# Interface edits in a minibinder against a DUF1871 domain-containing protein

Target, a DUF1871 domain-containing protein: MGTYEKMIEVVKNWDPFQMGPEFYETEASDVVNVISVFDDPKYIAKKIQHIYFMSFEEVPALEKCEKLAVELLVIKEGGSCSL

Starting binder, 94 residues: GEERERLKREIEARRSVFRSIYLAVEANADRFSPDPDSPENRALQEELLRERYERFSPIERAVLRSATEKGLKLAVDEEGAIIFQLGGIVARFN

Here is the predicted structure of the unmutated complex.
């Protein structure tokens, strides 16, 4: 499983609104794209909130978004070593 | 099931509506003030949303109507960030 696919699976299963992973296909793609461009977890966390607001009229807690950003950044950086 | 597919269509419509609103505010950012309650912002918001409502699909119209009933208010703050105030949430986009 490639780094991109691993990150997509992490975001889909994060499931911040307890709807199930199938509801977050678009959000997962958008979040992974943000991870590919930026390296600052606090900035990424705000971008994640924006992505989810536009689809759900709600935002996940900023602290949770930051934790997700850090997890994804670790996967992104580790992928160059594990492929 | 059928209910899950309906929810997916509603989420897609919401994404489409709010993206359209965001772009409308961005294109008119210099006309918005920082006060979401100002008569200027209320009138401008109504103008921009009315224009878009007529081009929206039925499900998108329902989304916009619901957001309006929940008290959606748009503003642009002094730093140029776009503000969506809705249902007790203040989302700030920089």
């Amino acid at each position: 499983m490639g780094t991109y696919e691993k990150m997509i699976e992490v975001v889909k299963n994060w499931d911040p609104f307890q709807m199930g992973p199938e509801f977050y296909e678009t959000e997962a793609s958008d979040v992974v794209n943000v991870i590919s461009v930026f390296d600052d977890p606090k900035y990424i966390a705000k971008k994640i909130q924006h992505i989810y607001f536009m689809s759900f009229e709600e935002v996940p807690a900023l602290e949770k978004c930051e934790k997700l950003a850090v997890e994804l950044l670790v996967i992104k950086e580790g992928g160059s070593c594990s492929l | 099931g059928e209910e899950r597919e309906r929810l997916k269509r509603e989420i897609e419509a919401r994404r489409s509506v709010f993206r359209s609103i965001y772009l409308a505010v961005e294109a008119n950012a210099d006309r918005f003030s920082p006060d979401p309650d100002s008569p200027e912002n209320r009138a401008l918001q109504e103008e921009l949303l009315r224009e878009r409502y007529e081009r929206f699909s039925p499900i998108e119209r329902a989304v916009l109507r619901s957001a309006t009933e929940k008290g959606l208010k748009l503003a642009v703050d002094e730093e140029g960030a776009i503000i969506f105030q809705l249902g007790g949430i203040v989302a700030r986009f920089n």

The target site combined hydrophobic side chains (Met19, Phe23, Phe53, Met54, Phe56) with acidic ones (Glu22, Glu27, Glu57, Glu58). The binder's first helix lay across it, while its second and third strands met target His50, Phe53, Glu57 and Glu58.

All structures and binding outcomes were computed with a model, not measured. Each design was made from and compared with the current lead, initially the starting binder; edited positions always belong to the binder.

## Lys8Arg/Phe18Arg/Leu86Val

Lys8Arg/Phe18Arg/Leu86Val greatly reduced predicted binding. The model could not place this binder reliably, leaving its contacts unknown. Binder Phe18 had rested against target Met54 and Glu57, and exchanging its ring for a charged group may have removed useful hydrophobic contact.

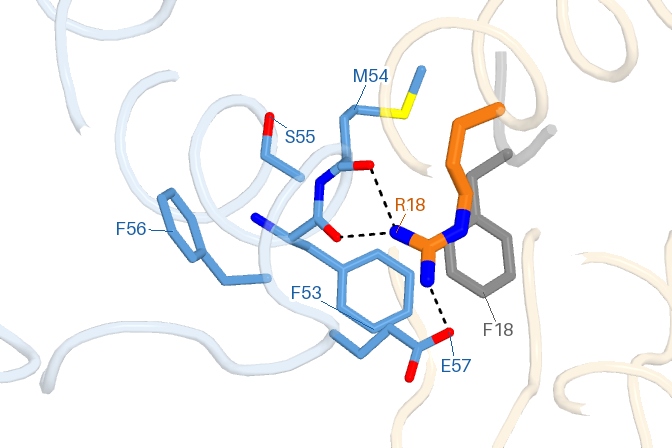
Phe18Arg beside target Phe53 to Glu57, with the old side chain gray, the new one orange and target residues blue. These views use one predicted model apiece and draw its polar contacts as dashes; only those that persist from model to model count as bonds in the text.

## Arg15Ser/Arg19Met

With Arg15Ser/Arg19Met, the modelled interaction became much weaker. Ser15 kept the backbone hydrogen bond to target Met54 but lost arginine's salt bridge to Glu27, hydrogen bond to Ser55 and contact with Thr26. Met19 settled against target Met54, apparently too little compensation for the shortened side chain at 15.

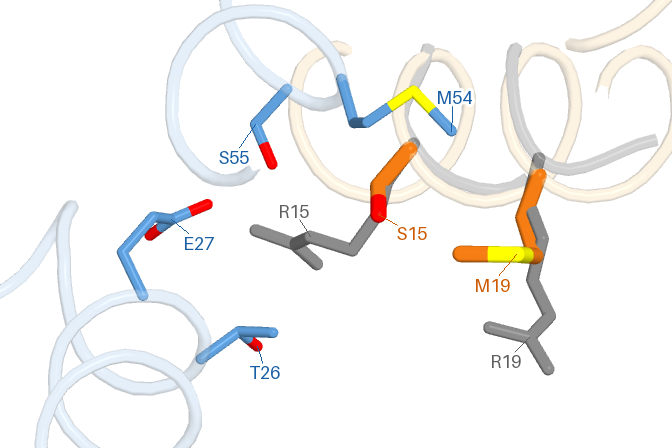
Arg15Ser/Arg19Met with target Thr26, Glu27, Met54 and Ser55.

## Leu7Val/Lys8His/Ile89Met

The Leu7Val/Lys8His/Ile89Met design ranked worse. Val7 and His8 still met target Phe23, but position 8 no longer reached Glu22. Met89 retained contact with target Glu58 and added Phe53 and Val59, so broader contact there did not ensure a better design.

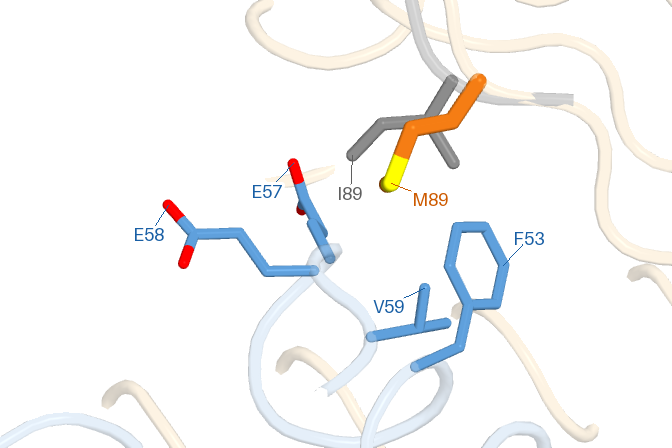
Ile89Met with target Phe53, Glu57, Glu58 and Val59.

## Arg15Lys/Arg19Phe

Predicted affinity was lower for Arg15Lys/Arg19Phe. Lys15 formed a salt bridge with target Asp30 instead of Glu27 and lacked the hydrogen bonds to Met54 and Ser55. Phe19, like the arginine before it, only grazed target Met54. Positive charge alone may therefore be insufficient at position 15.

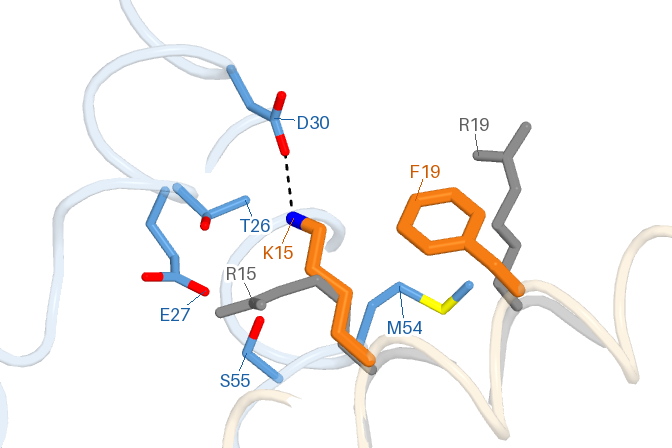
Arg15Lys/Arg19Phe with target Thr26, Glu27, Asp30, Met54 and Ser55.

## Arg4Phe/Arg14Tyr

Arg4Phe/Arg14Tyr was far less likely to bind, by the model, and gave no dependable complex. Binder Arg4 and Arg14 had formed salt bridges with target Glu22 and Glu57, respectively. Neutral aromatic rings cannot supply that charge pairing, a plausible reason for the decline.

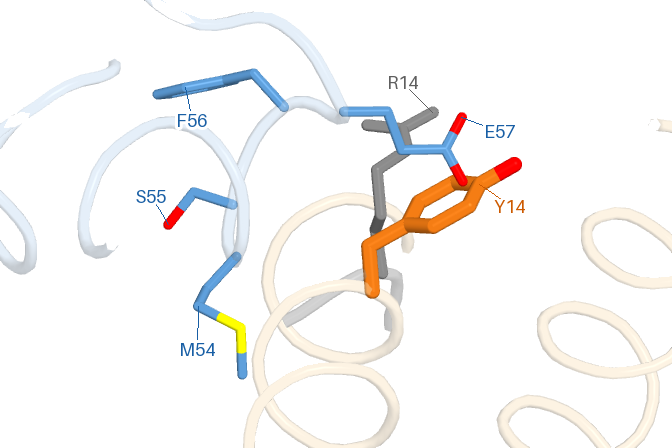
Arg14Tyr with target Met54, Ser55, Phe56 and Glu57.

## Arg4Tyr/Phe18Ile/Ala91Trp

Arg4Tyr/Phe18Ile/Ala91Trp ranked far worse, and its placement was uncertain. The edits removed the charge facing target Glu22 and the ring against Met54, and introduced a bulky indole where alanine had touched Phe53. Any of these could have contributed.

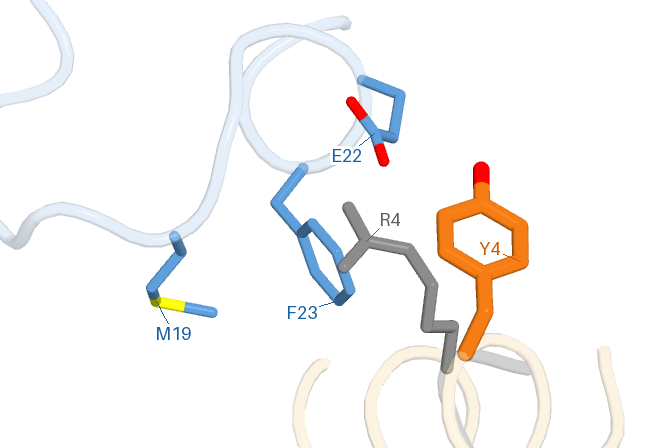
Arg4Tyr with target Met19, Glu22 and Phe23.

## Tyr22His/Lys70Tyr

Predicted binding fell sharply with Tyr22His/Lys70Tyr. The smaller His22 retained target Met54 but lost His50, while Tyr70 gave up lysine's salt bridge to Glu57. Binder Arg14 also lost its hydrogen bond to the target Ser55 backbone. A new bond from binder Arg15 to the target Phe23 backbone apparently did not offset these losses.

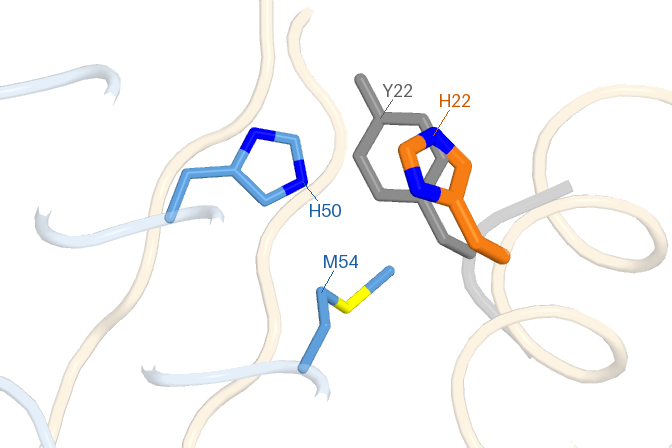
Tyr22His with target His50 and Met54.

## Lys8Glu/Phe93Trp

Lys8Glu/Phe93Trp weakened the modelled interaction. Glu8 kept contact with target Phe23 but not Glu22, whose like charge may have repelled it. Trp93 stayed against target His50 but exchanged Phe53 for Met54, giving up an aromatic partner.

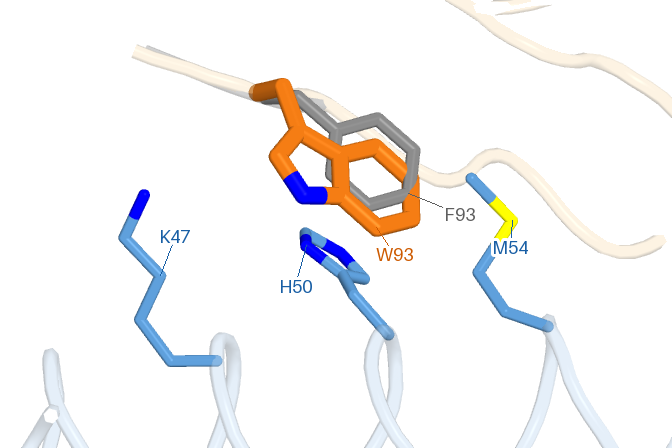
Phe93Trp with target Lys47, His50 and Met54, the old binder superposed on the new pose.

## Arg14Leu/Phe18Trp/Arg19Lys

For Arg14Leu/Phe18Trp/Arg19Lys, predicted affinity was much lower, and no reliable arrangement emerged. Leucine could reproduce neither Arg14's salt bridge to target Glu57 nor its side-chain hydrogen bond to Ser55. Tryptophan may also have been too large for position 18.

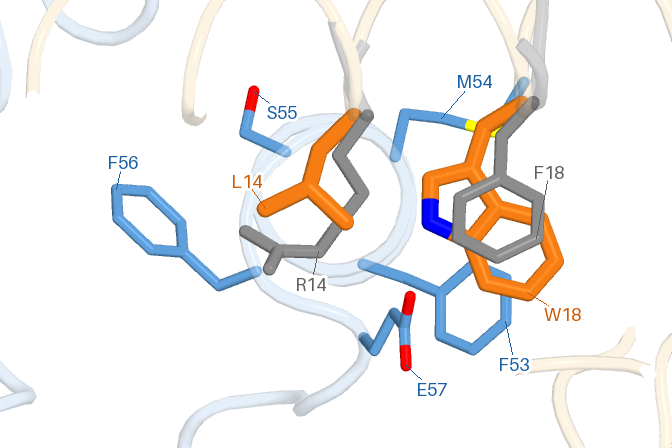
Arg14Leu/Phe18Trp with target Phe53 to Glu57, the variant superposed on the earlier design's pose.

## Lys8Leu/Ser33Pro/Glu46Ser

Lys8Leu/Ser33Pro/Glu46Ser reduced predicted binding. Leu8 kept target Phe23 and lost Glu22. Positions 33, in a loop, and 46, in the second helix, had no persistent target contact before or after. They may have affected the binder's own fold, but the contacts did not establish a cause.

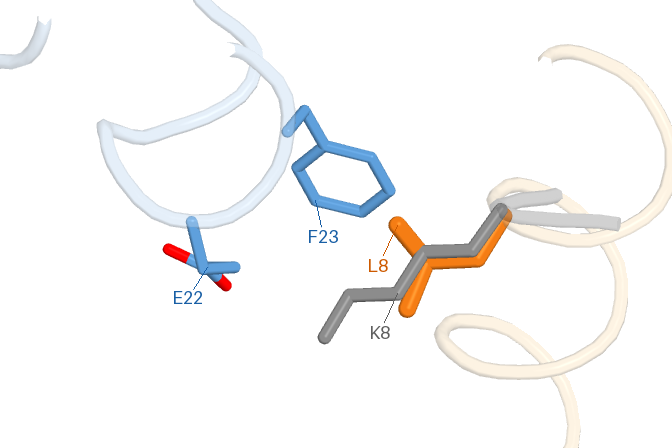
Lys8Leu with target Glu22 and Phe23.

## Arg14Asn/Phe93Leu

The model rated Arg14Asn/Phe93Leu less likely to bind. Asn14 preserved the hydrogen bond to the target Ser55 backbone but, being short and neutral, lost Phe56 and the Glu57 salt bridge. Leu93 kept target His50 without reaching Phe53. These losses seemingly outweighed a new backbone hydrogen bond from binder Asn94 to target Lys47.

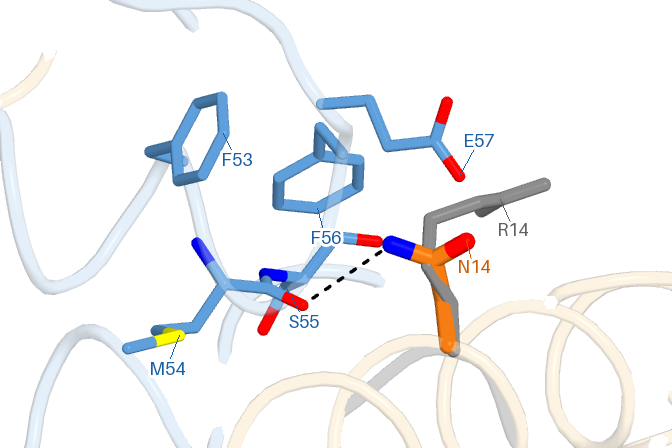
Arg14Asn with target Phe53 to Glu57.

## Ile11Pro/Phe18Ile

Ile11Pro/Phe18Ile ranked far below the current lead and could not be positioned with confidence. Binder Ile11 had nestled among target Met19, Phe23, Ser55 and Phe56. Proline, lacking a backbone amide hydrogen, may have distorted the first helix, compounding the loss of the Phe18 ring.

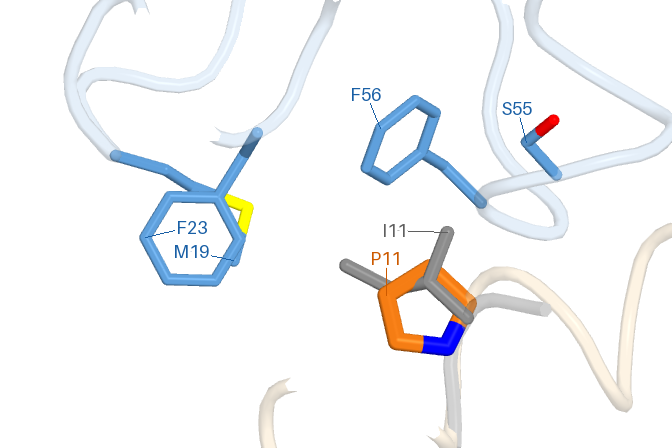
Ile11Pro with target Met19, Phe23, Ser55 and Phe56, the variant superposed on the earlier design's pose.

## Arg15Ile/Phe18Asn

The modelled interaction was much weaker with Arg15Ile/Phe18Asn. Ile15 touched target Thr26 and Ser55 but made none of arginine's polar bonds. Asn18 hydrogen-bonded to target Glu57 and the Met54 backbone, while binder Arg14 lost its Glu57 salt bridge. The new hydrogen bonds appeared to be a poor exchange.

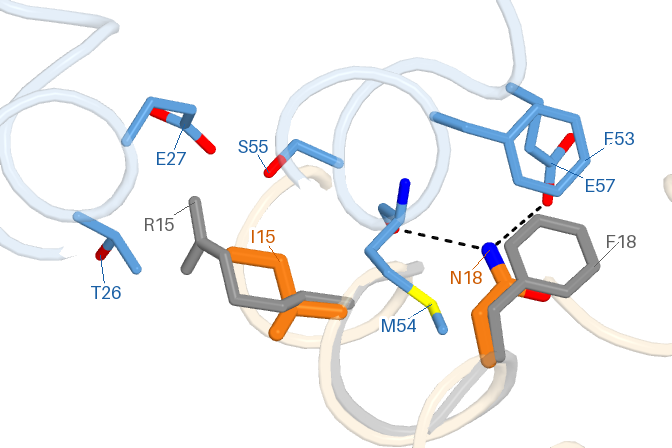
Arg15Ile/Phe18Asn with target Thr26, Glu27, Met54, Ser55 and Glu57.

## Thr68Val/Ala91Val

Thr68Val/Ala91Val improved predicted binding and became the current lead. On the third strand, Val91 reached target His50 as well as Phe53, although binder Ile89 lost target Glu58. Valine suits strands and may have filled this space better than alanine. Position 68, in the third helix, made no lasting target contact, but an indirect contribution could not be excluded.

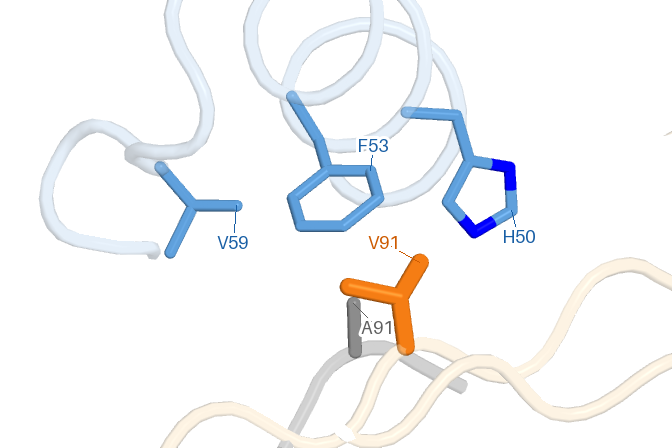
Ala91Val with target His50, Phe53 and Val59.

## Leu7Ala/Arg14Phe

Adding Leu7Ala/Arg14Phe lowered predicted affinity greatly and left the binding geometry unresolved. Alanine shortened a side chain that had met target Phe23, and phenylalanine removed the charged group serving Ser55 and Glu57. Both losses could have mattered.

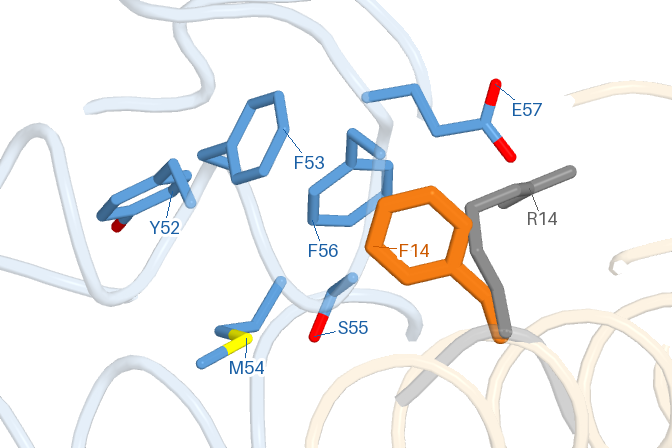
Arg14Phe with target Tyr52 to Glu57, the variant superposed on the earlier design's pose.

## Arg4Val/Leu86His/Val91Leu

Arg4Val/Leu86His/Val91Leu left predicted binding essentially unchanged and was not carried forward. Val4 kept target Phe23 without the Glu22 salt bridge, His86 kept Phe53 without Glu57, and Leu91 retained His50 and Phe53. Binder Ile11 lost target Met19, and binder Arg14 its hydrogen bond to Ser55. The Glu22 salt bridge thus seemed dispensable in this combination.

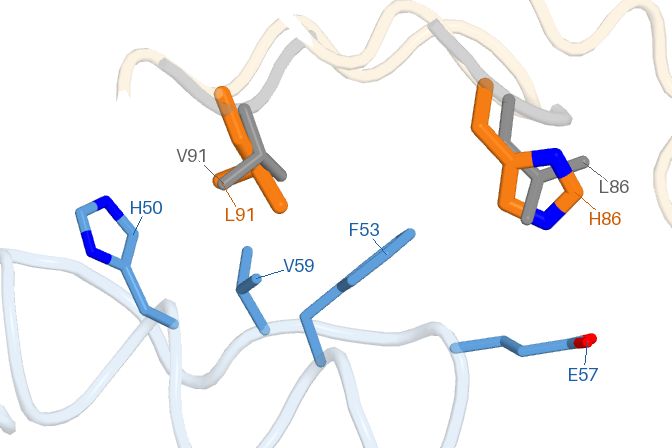
Leu86His/Val91Leu with target His50, Phe53, Glu57 and Val59.

## Lys8Leu/Leu86Val/Ile89Thr

With Lys8Leu/Leu86Val/Ile89Thr, the modelled interaction became stronger, and the edits were kept. Leu8 retained target Phe23 but not Glu22, and Val86 retained Phe53 but not Glu57. Thr89 lay against target Phe53 and Val59, whereas isoleucine had only brushed Glu57 to Val59. Binder Phe93 gained target Phe53, binder Ile11 traded target Met19 for Ser55, and binder Val91 lost target His50.

Closer packing around target Phe53 may explain the gain. Lys8Leu and Leu86Val had each appeared in a poorer design, so neither could be judged apart from its accompanying edits.

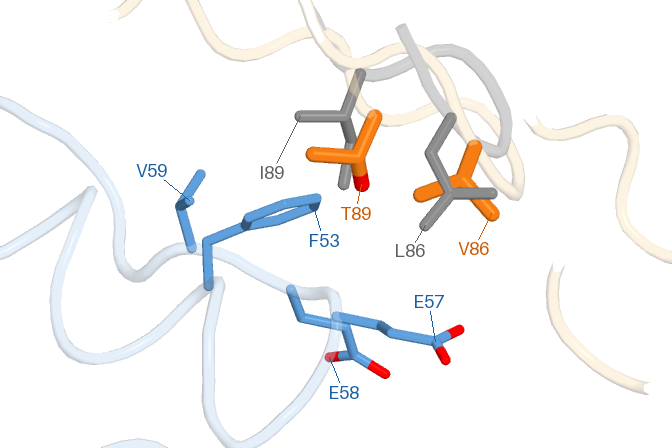
Leu86Val/Ile89Thr with target Phe53, Glu57, Glu58 and Val59.

## Lys8Leu/Thr68Val/Leu86Val/Ile89Thr/Ala91Val

The best design overall carried these five edits, ranked far better than the starting binder and had a confidently predicted interface.

Final sequence: GEERERLLREIEARRSVFRSIYLAVEANADRFSPDPDSPENRALQEELLRERYERFSPIERAVLRSAVEKGLKLAVDEEGAIIFQVGGTVVRFN

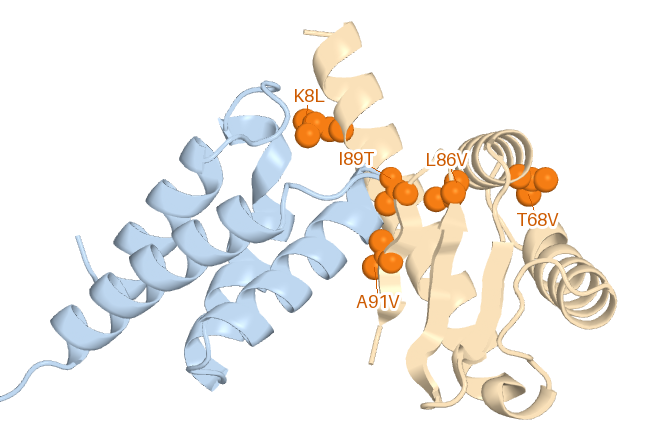
The final complex, with the target pale blue, the binder pale orange and side chains that differ from the start as orange spheres.

## What the predictions favor

The predictions favored a binder helix combining hydrophobic and positive side chains. In the final design, Leu7, Leu8 and Ile11 covered target Phe23, and aromatic Phe18 and Tyr22 covered target Met54. Binder Arg14 and Lys70 paired with target Glu57, while binder Arg15 bonded to the target Met54 backbone and paired with Asp30 (initially Glu27). On the binder's strands, compact β-branched residues at 86, 89 and 91, alongside Phe84 and Phe93, were favored around target Phe53.

The predictions argued against replacing binder Arg14, Arg15 or Phe18, placing proline at 11, or changing Tyr22 and Lys70 together; designs replacing Phe93 also ranked worse. Because no edit was tested alone, these preferences remain inferences. Overall, the model favored preserving the helix's central arginines and aromatic rings while fitting modestly sized side chains around target Phe53.